Antibody recognition of an ArsR family transcriptional regulator

A lysine near the end of the target chain stood out in this site, engaged by the antibody's light chain through both its side chain and its backbone. The target was a bacterial ArsR family transcriptional regulator, and the binder an antibody Fv. Every structure and every effect on binding described here was a computational prediction, not an experimental measurement.

Target sequence: MKIIEIMKVLGDENRLRILNLLYNSDLLCVCDIEEVLKLSQSNTSRHLNKLKILNLINSEKKAQWVYYNINRKKLEKYTFIGEILKNLNDEIFKKDVRNLKIYLKNKKKC

Starting antibody: VH: QVQLVQSGAELKKPGASVKLSCKASGYTLTFLSSSWVKQATGQGLEWIGEILYQYGLTYYNEKFKGRATLTADKSTSTAYMELRSLRSEDSAVYFCARSRRFTAFEIWGTGTTVTVSS VL: DIQMTQSPSSLSASVGDRVTITCKASDHIKKNLAWYQQKPGQAPRLLISGASTLKTGVPSRFSGSGTGKDYTLTISSLQPEDFATYYCQQSAEDTTTFGGGTKVEIK

Predicted starting complex, target first:
């Protein structure tokens, strides 16, 4: 996998926001990501697919829902990705994680 | 296998400060929140506060706000709690604990004993 | 802050007894409630999260229930290793509070 393709995928604010949520949590379904980030289902699914094609995230089906998590093995191999995620210090990323905490505390199920 | 390694016992005089540490071992790349919990001898559990490793977002029990300071070192996956202006009633075991979803504390350290005496 | 009133503060029971411990929150906590077991000289151990979800490895004789402000931990048939202190914990808002604890002693 070429590094330029990783950089192109990471060069989108909403994909970085999605990666940041998954980096700071366990499994999330598409509806969790939509609600926290206030993105449409189609927009969210498109970004998730781009991340999945590059193996930056994994998916797992539980009953009727698809859950996503960050691909920890990929981050271990390409340590610069983890460093980018650790340095997402802009207010939008902090707010996303704060909103995730609130969302998970009020969520009943996906 | 994840373990929380806490710093060693502390003996302090009234008015001093103490800074306790809590390092996760066996973690891969997951950054979680860390909470601190006080338990005086023969007493219940009292939550002090929580810090999110990545952003330093902090939440405090009002009782400890102003005396407790939670910090974290991203590079070592270590959380710290500093407690200032120590009094005899601060003598307790201090646990660190971690949560995967900001709710229940799934992983606990073994505790650090702080003794405050004249 | 949401306060947690845990009752009873202590109880005596025999092996095989059904034990019930309650926690009442001062405001609705939307099942953001956990139960912990603690033995002397040890850190607390998570039993139940989300009011009713057993942690992997916890015996099925432990169960949790409740909604709104009122929550219950039940031990269906008390075993010798269950003599301990039990705590509830709410995490519904930015701050967290524990109940006062329930010491379960052998009769």
């Amino acid at each position: 996998m070429k590094i330029i393709e990783i950089m192109k995928v990471l060069g989108d604010e909403n994909r970085l926001r999605i990666l940041n949520l998954l980096y700071n949590s366990d499994l999330l379904c598409v509806c969790d990501i939509e609600e926290v980030l206030k993105l449409s289902q189609s927009n969210t699914s498109r970004h998730l697919n781009k991340l999945k094609i590059l193996n930056l995230i994994n998916s797992e089906k539980k009953a009727q829902w698809v859950y996503y998590n960050i691909n920890r093995k990929k981050l271990e191999k390409y340590t610069f990705i983890g460093e980018i995620l650790k340095n997402l210090n802009d207010e939008i990323f902090k707010k996303d994680v704060r909103n995730l905490k609130i969302y998970l505390k009020n969520k009943k199920k996906c | 296998q994840v373990q929380l390694v806490q710093s060693g016992a502390e003996l302090k005089k009234p008015g001093a400060s103490v800074k306790l540490s809590c390092k996760a071992s066996g973690y891969t790349l997951t950054f979680l929140s860390s909470s601190w919990v006080k338990q005086a001898t023969g007493q219940g559990l009292e939550w002090i506060g929580e810090i999110l490793y990545q952003y330093g977002l902090t939440y405090y029990n009002e009782k400890f706000k102003g005396r407790a300071t939670l910090t974290a070192d991203k590079s070592t996956s270590t959380a710290y709690m500093e407690l200032r202006s120590l009094r005899s009633e601060d003598s307790a075991v201090y646990f660190c604990a971690r949560s995967r979803r900001f709710t229940a504390f799934e992983i606990w350290g073994t505790g650090t004993t702080v003794t405050v005496s004249s | 802050d949401i306060q947690m009133t845990q009752s009873p503060s202590s109880l005596s029971a025999s092996v095989g007894d059904r034990v019930t411990i309650t926690c009442k929150a001062s405001d609705h906590i939307k099942k953001n409630l956990a139960w912990y077991q603690q033995k002397p000289g040890q850190a607390p151990r998570l039993l139940i999260s989300g009011a009713s979800t057993l942690k992997t490895g916890v015996p099925s004789r432990f169960s949790g229930s409740g909604t709104g402000k009122d929550y219950t931990l039940t031990i269906s048939s008390l075993q010798p290793e269950d003599f301990a202190t039990y705590y509830c914990q709410q995490s519904a808002e930015d701050t967290t509070t524990f109940g006062g604890g329930t010491k379960v002693e052998i009769k």

Antibody residues are marked HC (heavy chain) or LC (light chain) and numbered sequentially along each chain; unmarked residues belong to the target.

That lysine was Lys105. Elsewhere in the starting model, HC Glu50 formed a salt bridge with Lys101, and HC Tyr55 lay against Phe93, Lys94 and Val97. Each candidate was built from, and compared with, the best design so far, called the working design.

1. Methionine in place of HC Phe31 and asparagine in place of HC Arg101 made the modelled interaction stronger. In CDR-H3, the arginine had sat close to positively charged Lys107. The neutral asparagine kept contact with Leu104 and hydrogen-bonded to the Asp26 backbone, plausibly relieving repulsion. In CDR-H1, methionine gave up the ring's contacts with Tyr23 and Lys86, while HC Leu32 settled against Asn24 and Ser25. Both mutations were carried forward, their separate contributions unknown.

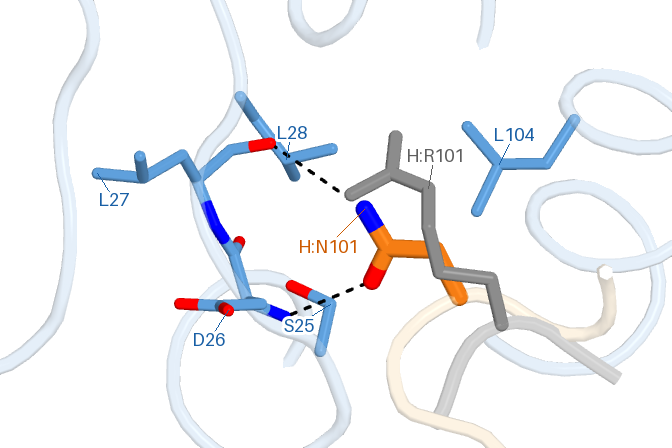
Asparagine (new, orange) in place of HC Arg101 (old, gray), with target residues including Asp26, Leu27 and Leu104 in blue. The close-ups each come from a single predicted structure, whose polar contacts are dashed; a bond that most other predictions lack is treated as absent in the text.

2. With phenylalanine in place of HC Tyr55 and lysine in place of LC Asn32, predicted strength was essentially unchanged. The CDR-H2 ring still met Phe93, Lys94 and Val97 but, lacking a hydroxyl, lost its hydrogen bonds to Asn20 and the Leu88 backbone. In CDR-L1, lysine bonded to the backbone of Leu104 and Lys107 instead of Lys105. The working design stood.

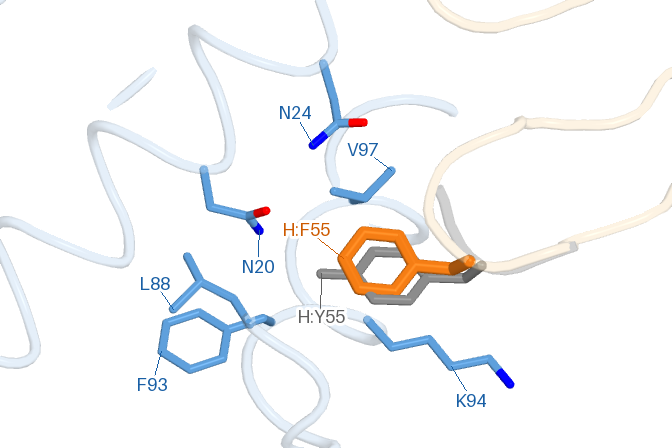
Phenylalanine in place of HC Tyr55, among Asn20, Leu88, Phe93, Lys94 and Val97.

3. Threonine in place of HC Leu29 left the modelled interaction about level and was not kept. The CDR-H1 leucine had rested on Arg72, whereas the smaller threonine found no lasting partner, suggesting that this contact contributed little.

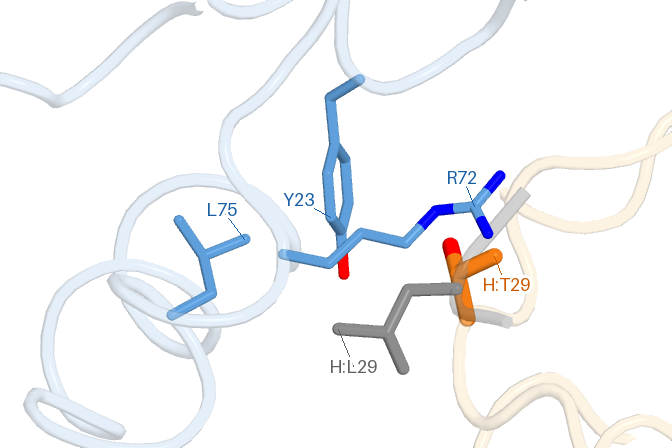
Threonine in place of HC Leu29, near Tyr23, Arg72 and Leu75.

4. Tyrosine in place of HC Asn101, together with aspartate in place of LC Glu93, weakened the modelled interaction. The asparagine had fitted against Asp26 and Leu104, and the glutamate's backbone, in CDR-L3, had bonded to Lys105. A bulky ring may have suited the first site poorly, but this discarded candidate could not be placed reliably on the target.

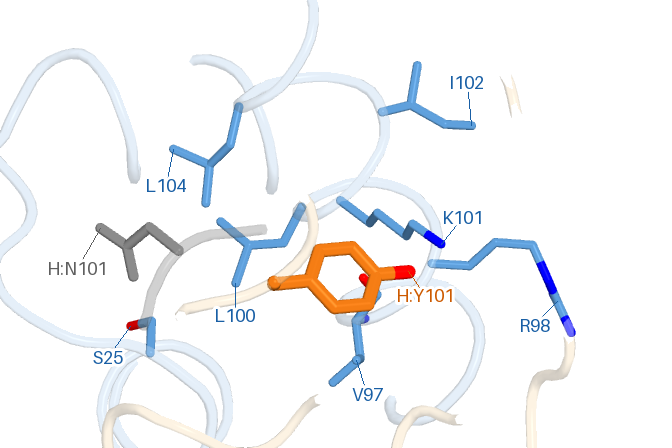
Tyrosine in place of HC Asn101, laid onto the earlier design's pose, with Ser25, Leu100, Lys101 and Leu104.

5. Isoleucine in place of HC Leu29, valine in place of HC Leu57 and leucine in place of HC Tyr59 gave weaker predicted binding. The original residues had leaned on Arg72, Arg98 and Lys101 respectively, whose long side chains offer hydrocarbon surface as well as charge. The new arrangement was uncertain, so no single mutation could be blamed, and none was retained.

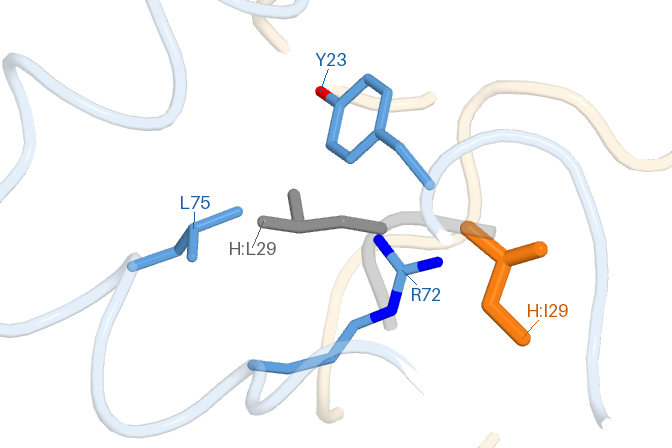
Isoleucine in place of HC Leu29, beside Tyr23, Arg72 and Leu75.

6. Given valine in place of HC Leu52 and phenylalanine in place of HC Tyr59, both in CDR-H2, the modelled interaction got weaker. The leucine had only grazed Val97 and Lys101, and the tyrosine had lain along Lys101. Without a dependable structure, the contacts did not explain the cost of such conservative mutations. Both were dropped.

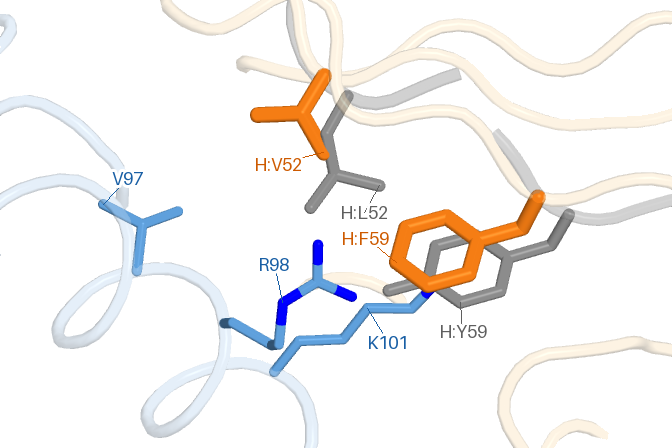
Valine in place of HC Leu52 and phenylalanine in place of HC Tyr59, with Val97, Arg98 and Lys101.

7. A candidate with tyrosine in place of HC Leu52, histidine in place of HC Tyr55 and leucine in place of HC Tyr59 was predicted to bind far more weakly. It may have crowded the surface by Val97 and Lys101 while losing reach toward Asn20 and Leu88, although its geometry was unresolved. It was set aside.

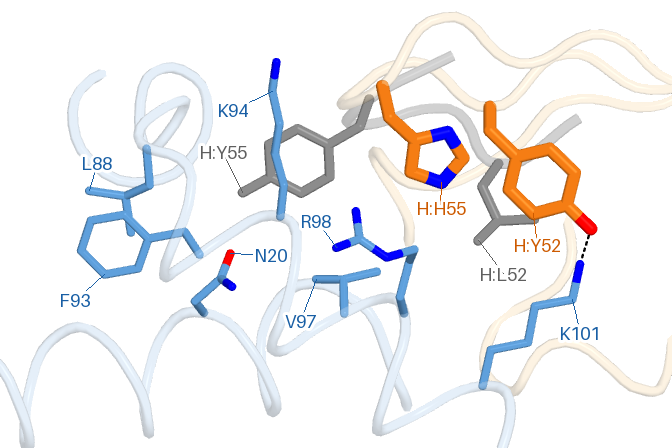
Tyrosine in place of HC Leu52 and histidine in place of HC Tyr55, near Asn20, Phe93, Val97 and Lys101.

8. Arginine in place of HC Leu32, isoleucine in place of HC Leu57 and aspartate in place of HC Glu106 strengthened the modelled interaction. The arginine lay against Tyr23 and Asn24, where leucine had met Asn24 and Ser25; this polar patch beside acidic Asp26 may have preferred a positive side chain. The isoleucine kept the Arg98 contact and added Lys94. Neither acid at HC position 106 engaged the target steadily. All three mutations entered the working design.

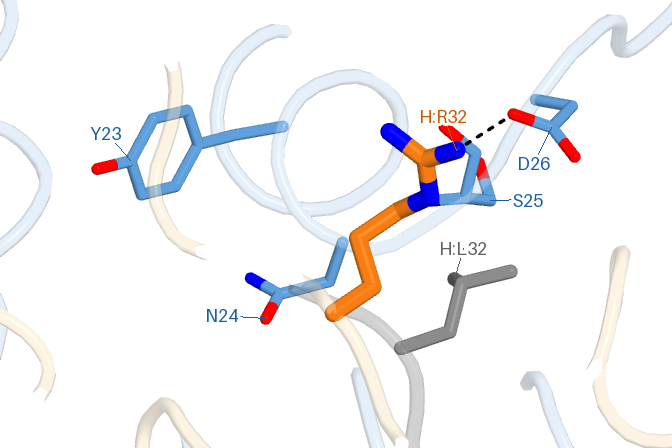
Arginine in place of HC Leu32, alongside Tyr23, Asn24, Ser25 and Asp26.

9. With valine in place of HC Arg32 and glutamate in place of HC Phe102, computed binding weakened. Valine kept Asn24 but lost Tyr23. The CDR-H3 phenylalanine had covered Leu100, Lys101 and Leu104, whereas glutamate held no stable contact. Despite the surrounding lysines, this patch appeared to favor a nonpolar partner. Neither mutation was kept.

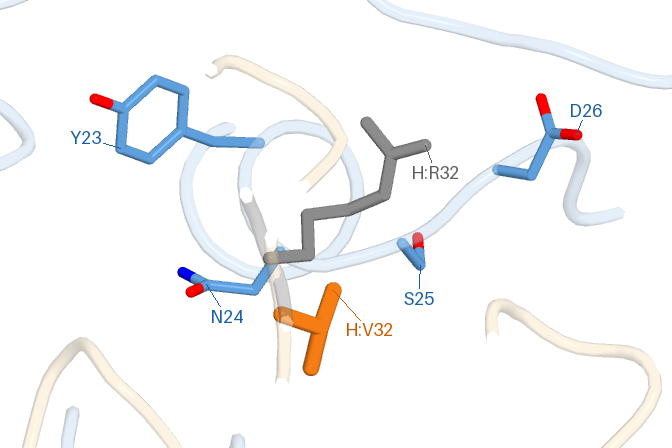
Valine in place of HC Arg32, with the stretch from Tyr23 to Asp26.

10. Alanine in place of HC Thr28, tyrosine in place of HC Ile57 and aspartate in place of HC Asn101 yielded a weaker modelled interaction. Alanine lost a marginal touch on Glu76, and tyrosine merely skimmed Lys94 and Arg98. Aspartate lost the asparagine's hydrogen bonds to the Asp26 and Leu27 backbone, probably because a carboxylate cannot donate them and would be repelled by Asp26. The working design was unchanged.

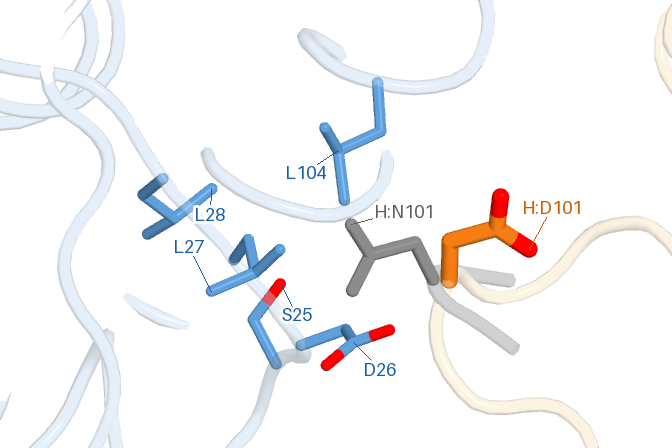
Aspartate in place of HC Asn101, near Asp26, Leu27 and Leu104.

11. Lysine in place of HC Tyr55 made the modelled interaction weaker and was discarded. It still hydrogen-bonded to Asn20 and the Leu88 backbone and touched Val97, but contact with Phe93 and Lys94 vanished and neighboring contacts shifted. Hydrogen bonds alone seemingly could not replace the broad aromatic face.

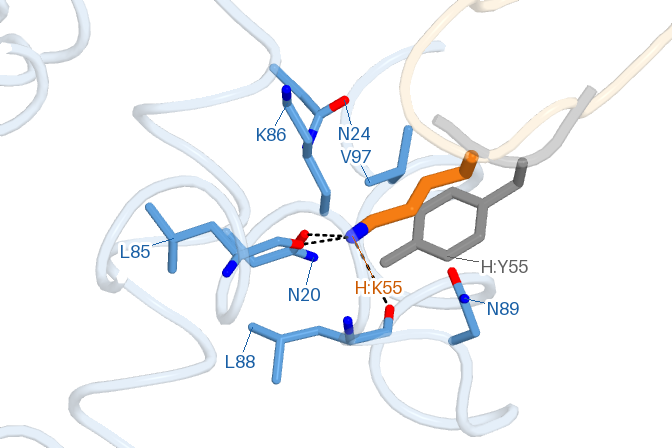
Lysine in place of HC Tyr55, among Asn20, Leu85, Leu88 and Val97.

12. Lysine in place of LC Ser91, in CDR-L3, lowered predicted binding strength. Its backbone still bonded to Lys105, but hydrogen bonds from HC Phe102 to Lys105 and from LC Lys30 to Asn106 disappeared. Extra bulk and positive charge may have unsettled this region, and the serine stayed.

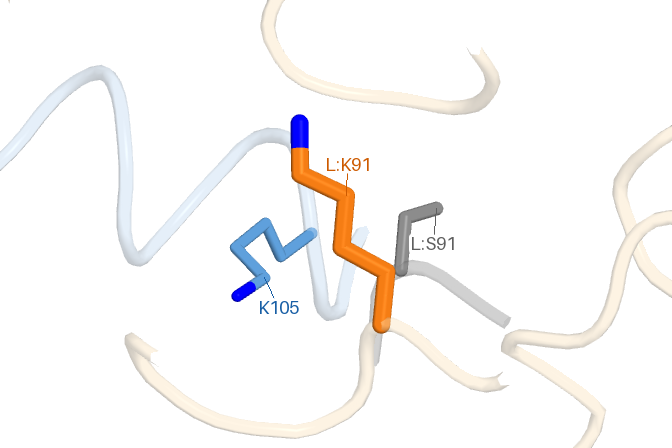
Lysine in place of LC Ser91, next to Lys105.

13. With lysine in place of HC Gln54 and leucines in place of HC Tyr59 and HC Phe102, the modelled interaction got much weaker. The glutamine had bonded to the Leu85 backbone, and both rings had rested on Lys101. Loss of that aromatic cover was a plausible cause, but no trustworthy structure emerged. The candidate was dropped.

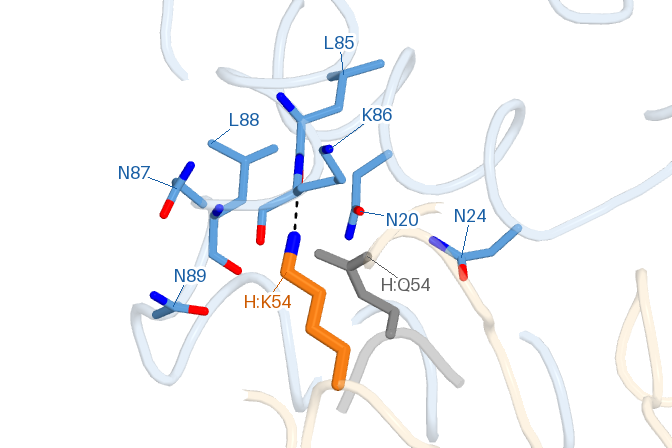
Lysine in place of HC Gln54, near Asn20, Asn24, Leu85 and Lys86.

14. Lysine in place of LC Asn32, this time alone, made the modelled interaction stronger and was adopted. The longer side chain again traded the Lys105 backbone for that of Leu104 and Lys107, where carbonyl oxygens would suit an ammonium group, though LC Lys30 lost its bond to Asn106. In candidate 2, removing the HC Tyr55 hydroxyl may have cancelled this benefit, although the backgrounds differed.

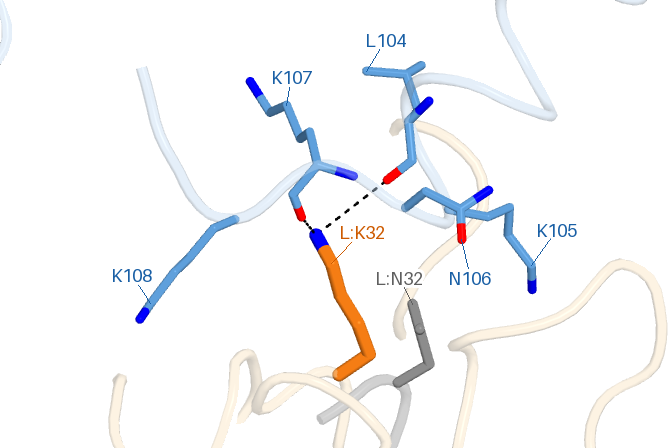
Lysine in place of LC Asn32, beside Leu104, Lys105, Asn106 and Lys107.

15. Asparagine in place of HC Gln54, leucine in place of HC Thr103 and tyrosine in place of LC Thr96 brought stronger predicted binding. Neither threonine had held a contact; now the tyrosine hydrogen-bonded to Lys105 and the leucine brushed Leu104 and Lys105. The shorter asparagine surrendered bonds to the Leu85 and Lys86 backbone, and HC Arg100 lost its salt bridge with Asp26. Gains around Lys105 may have outweighed these losses, and all three mutations were kept.

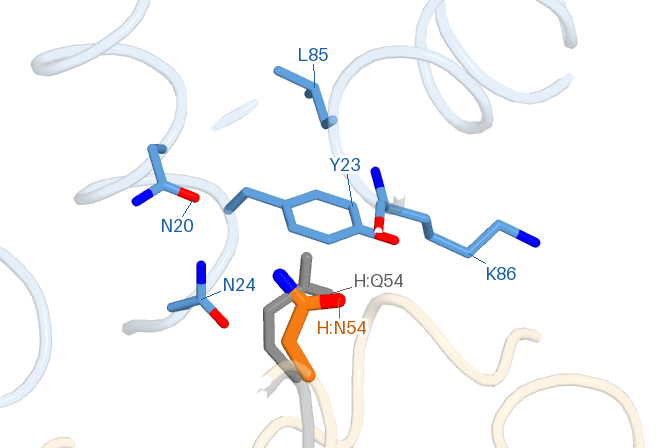
Asparagine in place of HC Gln54, with Asn20, Asn24, Leu85 and Lys86.

Candidate 15 was the best overall, with a confidently modelled interface and far stronger predicted binding than the starting antibody.

Final sequence: VH: QVQLVQSGAELKKPGASVKLSCKASGYTLTMRSSSWVKQATGQGLEWIGEILYNYGITYYNEKFKGRATLTADKSTSTAYMELRSLRSEDSAVYFCARSRNFLAFDIWGTGTTVTVSS VL: DIQMTQSPSSLSASVGDRVTITCKASDHIKKKLAWYQQKPGQAPRLLISGASTLKTGVPSRFSGSGTGKDYTLTISSLQPEDFATYYCQQSAEDTYTFGGGTKVEIK

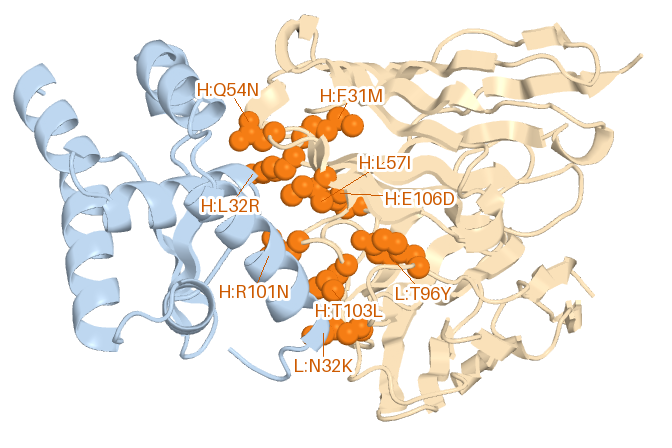
The final complex, target pale blue and antibody pale orange, with side chains differing from the start as orange spheres.

The predictions favored nonpolar cover for the target's helix: an aromatic HC Tyr55 on Phe93, Lys94 and Val97, its hydroxyl reaching Asn20 and Leu88, HC Ile57 on Lys94 and Arg98, and HC Phe102 across Leu100, Lys101 and Leu104. Lys101 also met HC Glu50 and HC Tyr59; every candidate altering that tyrosine fared worse, though always with other mutations present.

At the polar edges, the favored design used hydrogen-bond donors against the target's backbone: neutral HC Asn101 at Asp26 and Leu27, LC Lys32 at Lys107, and HC Arg32 at Tyr23 and Ser25, with a salt bridge to Asp26. Lys105 was held by LC Tyr96 and the backbones of HC Phe102, LC Ser91 and LC Glu93. The models argued against lysine at HC position 55 or LC position 91 and, less directly, against charge at HC positions 101 and 102, even an acid on this lysine-rich surface.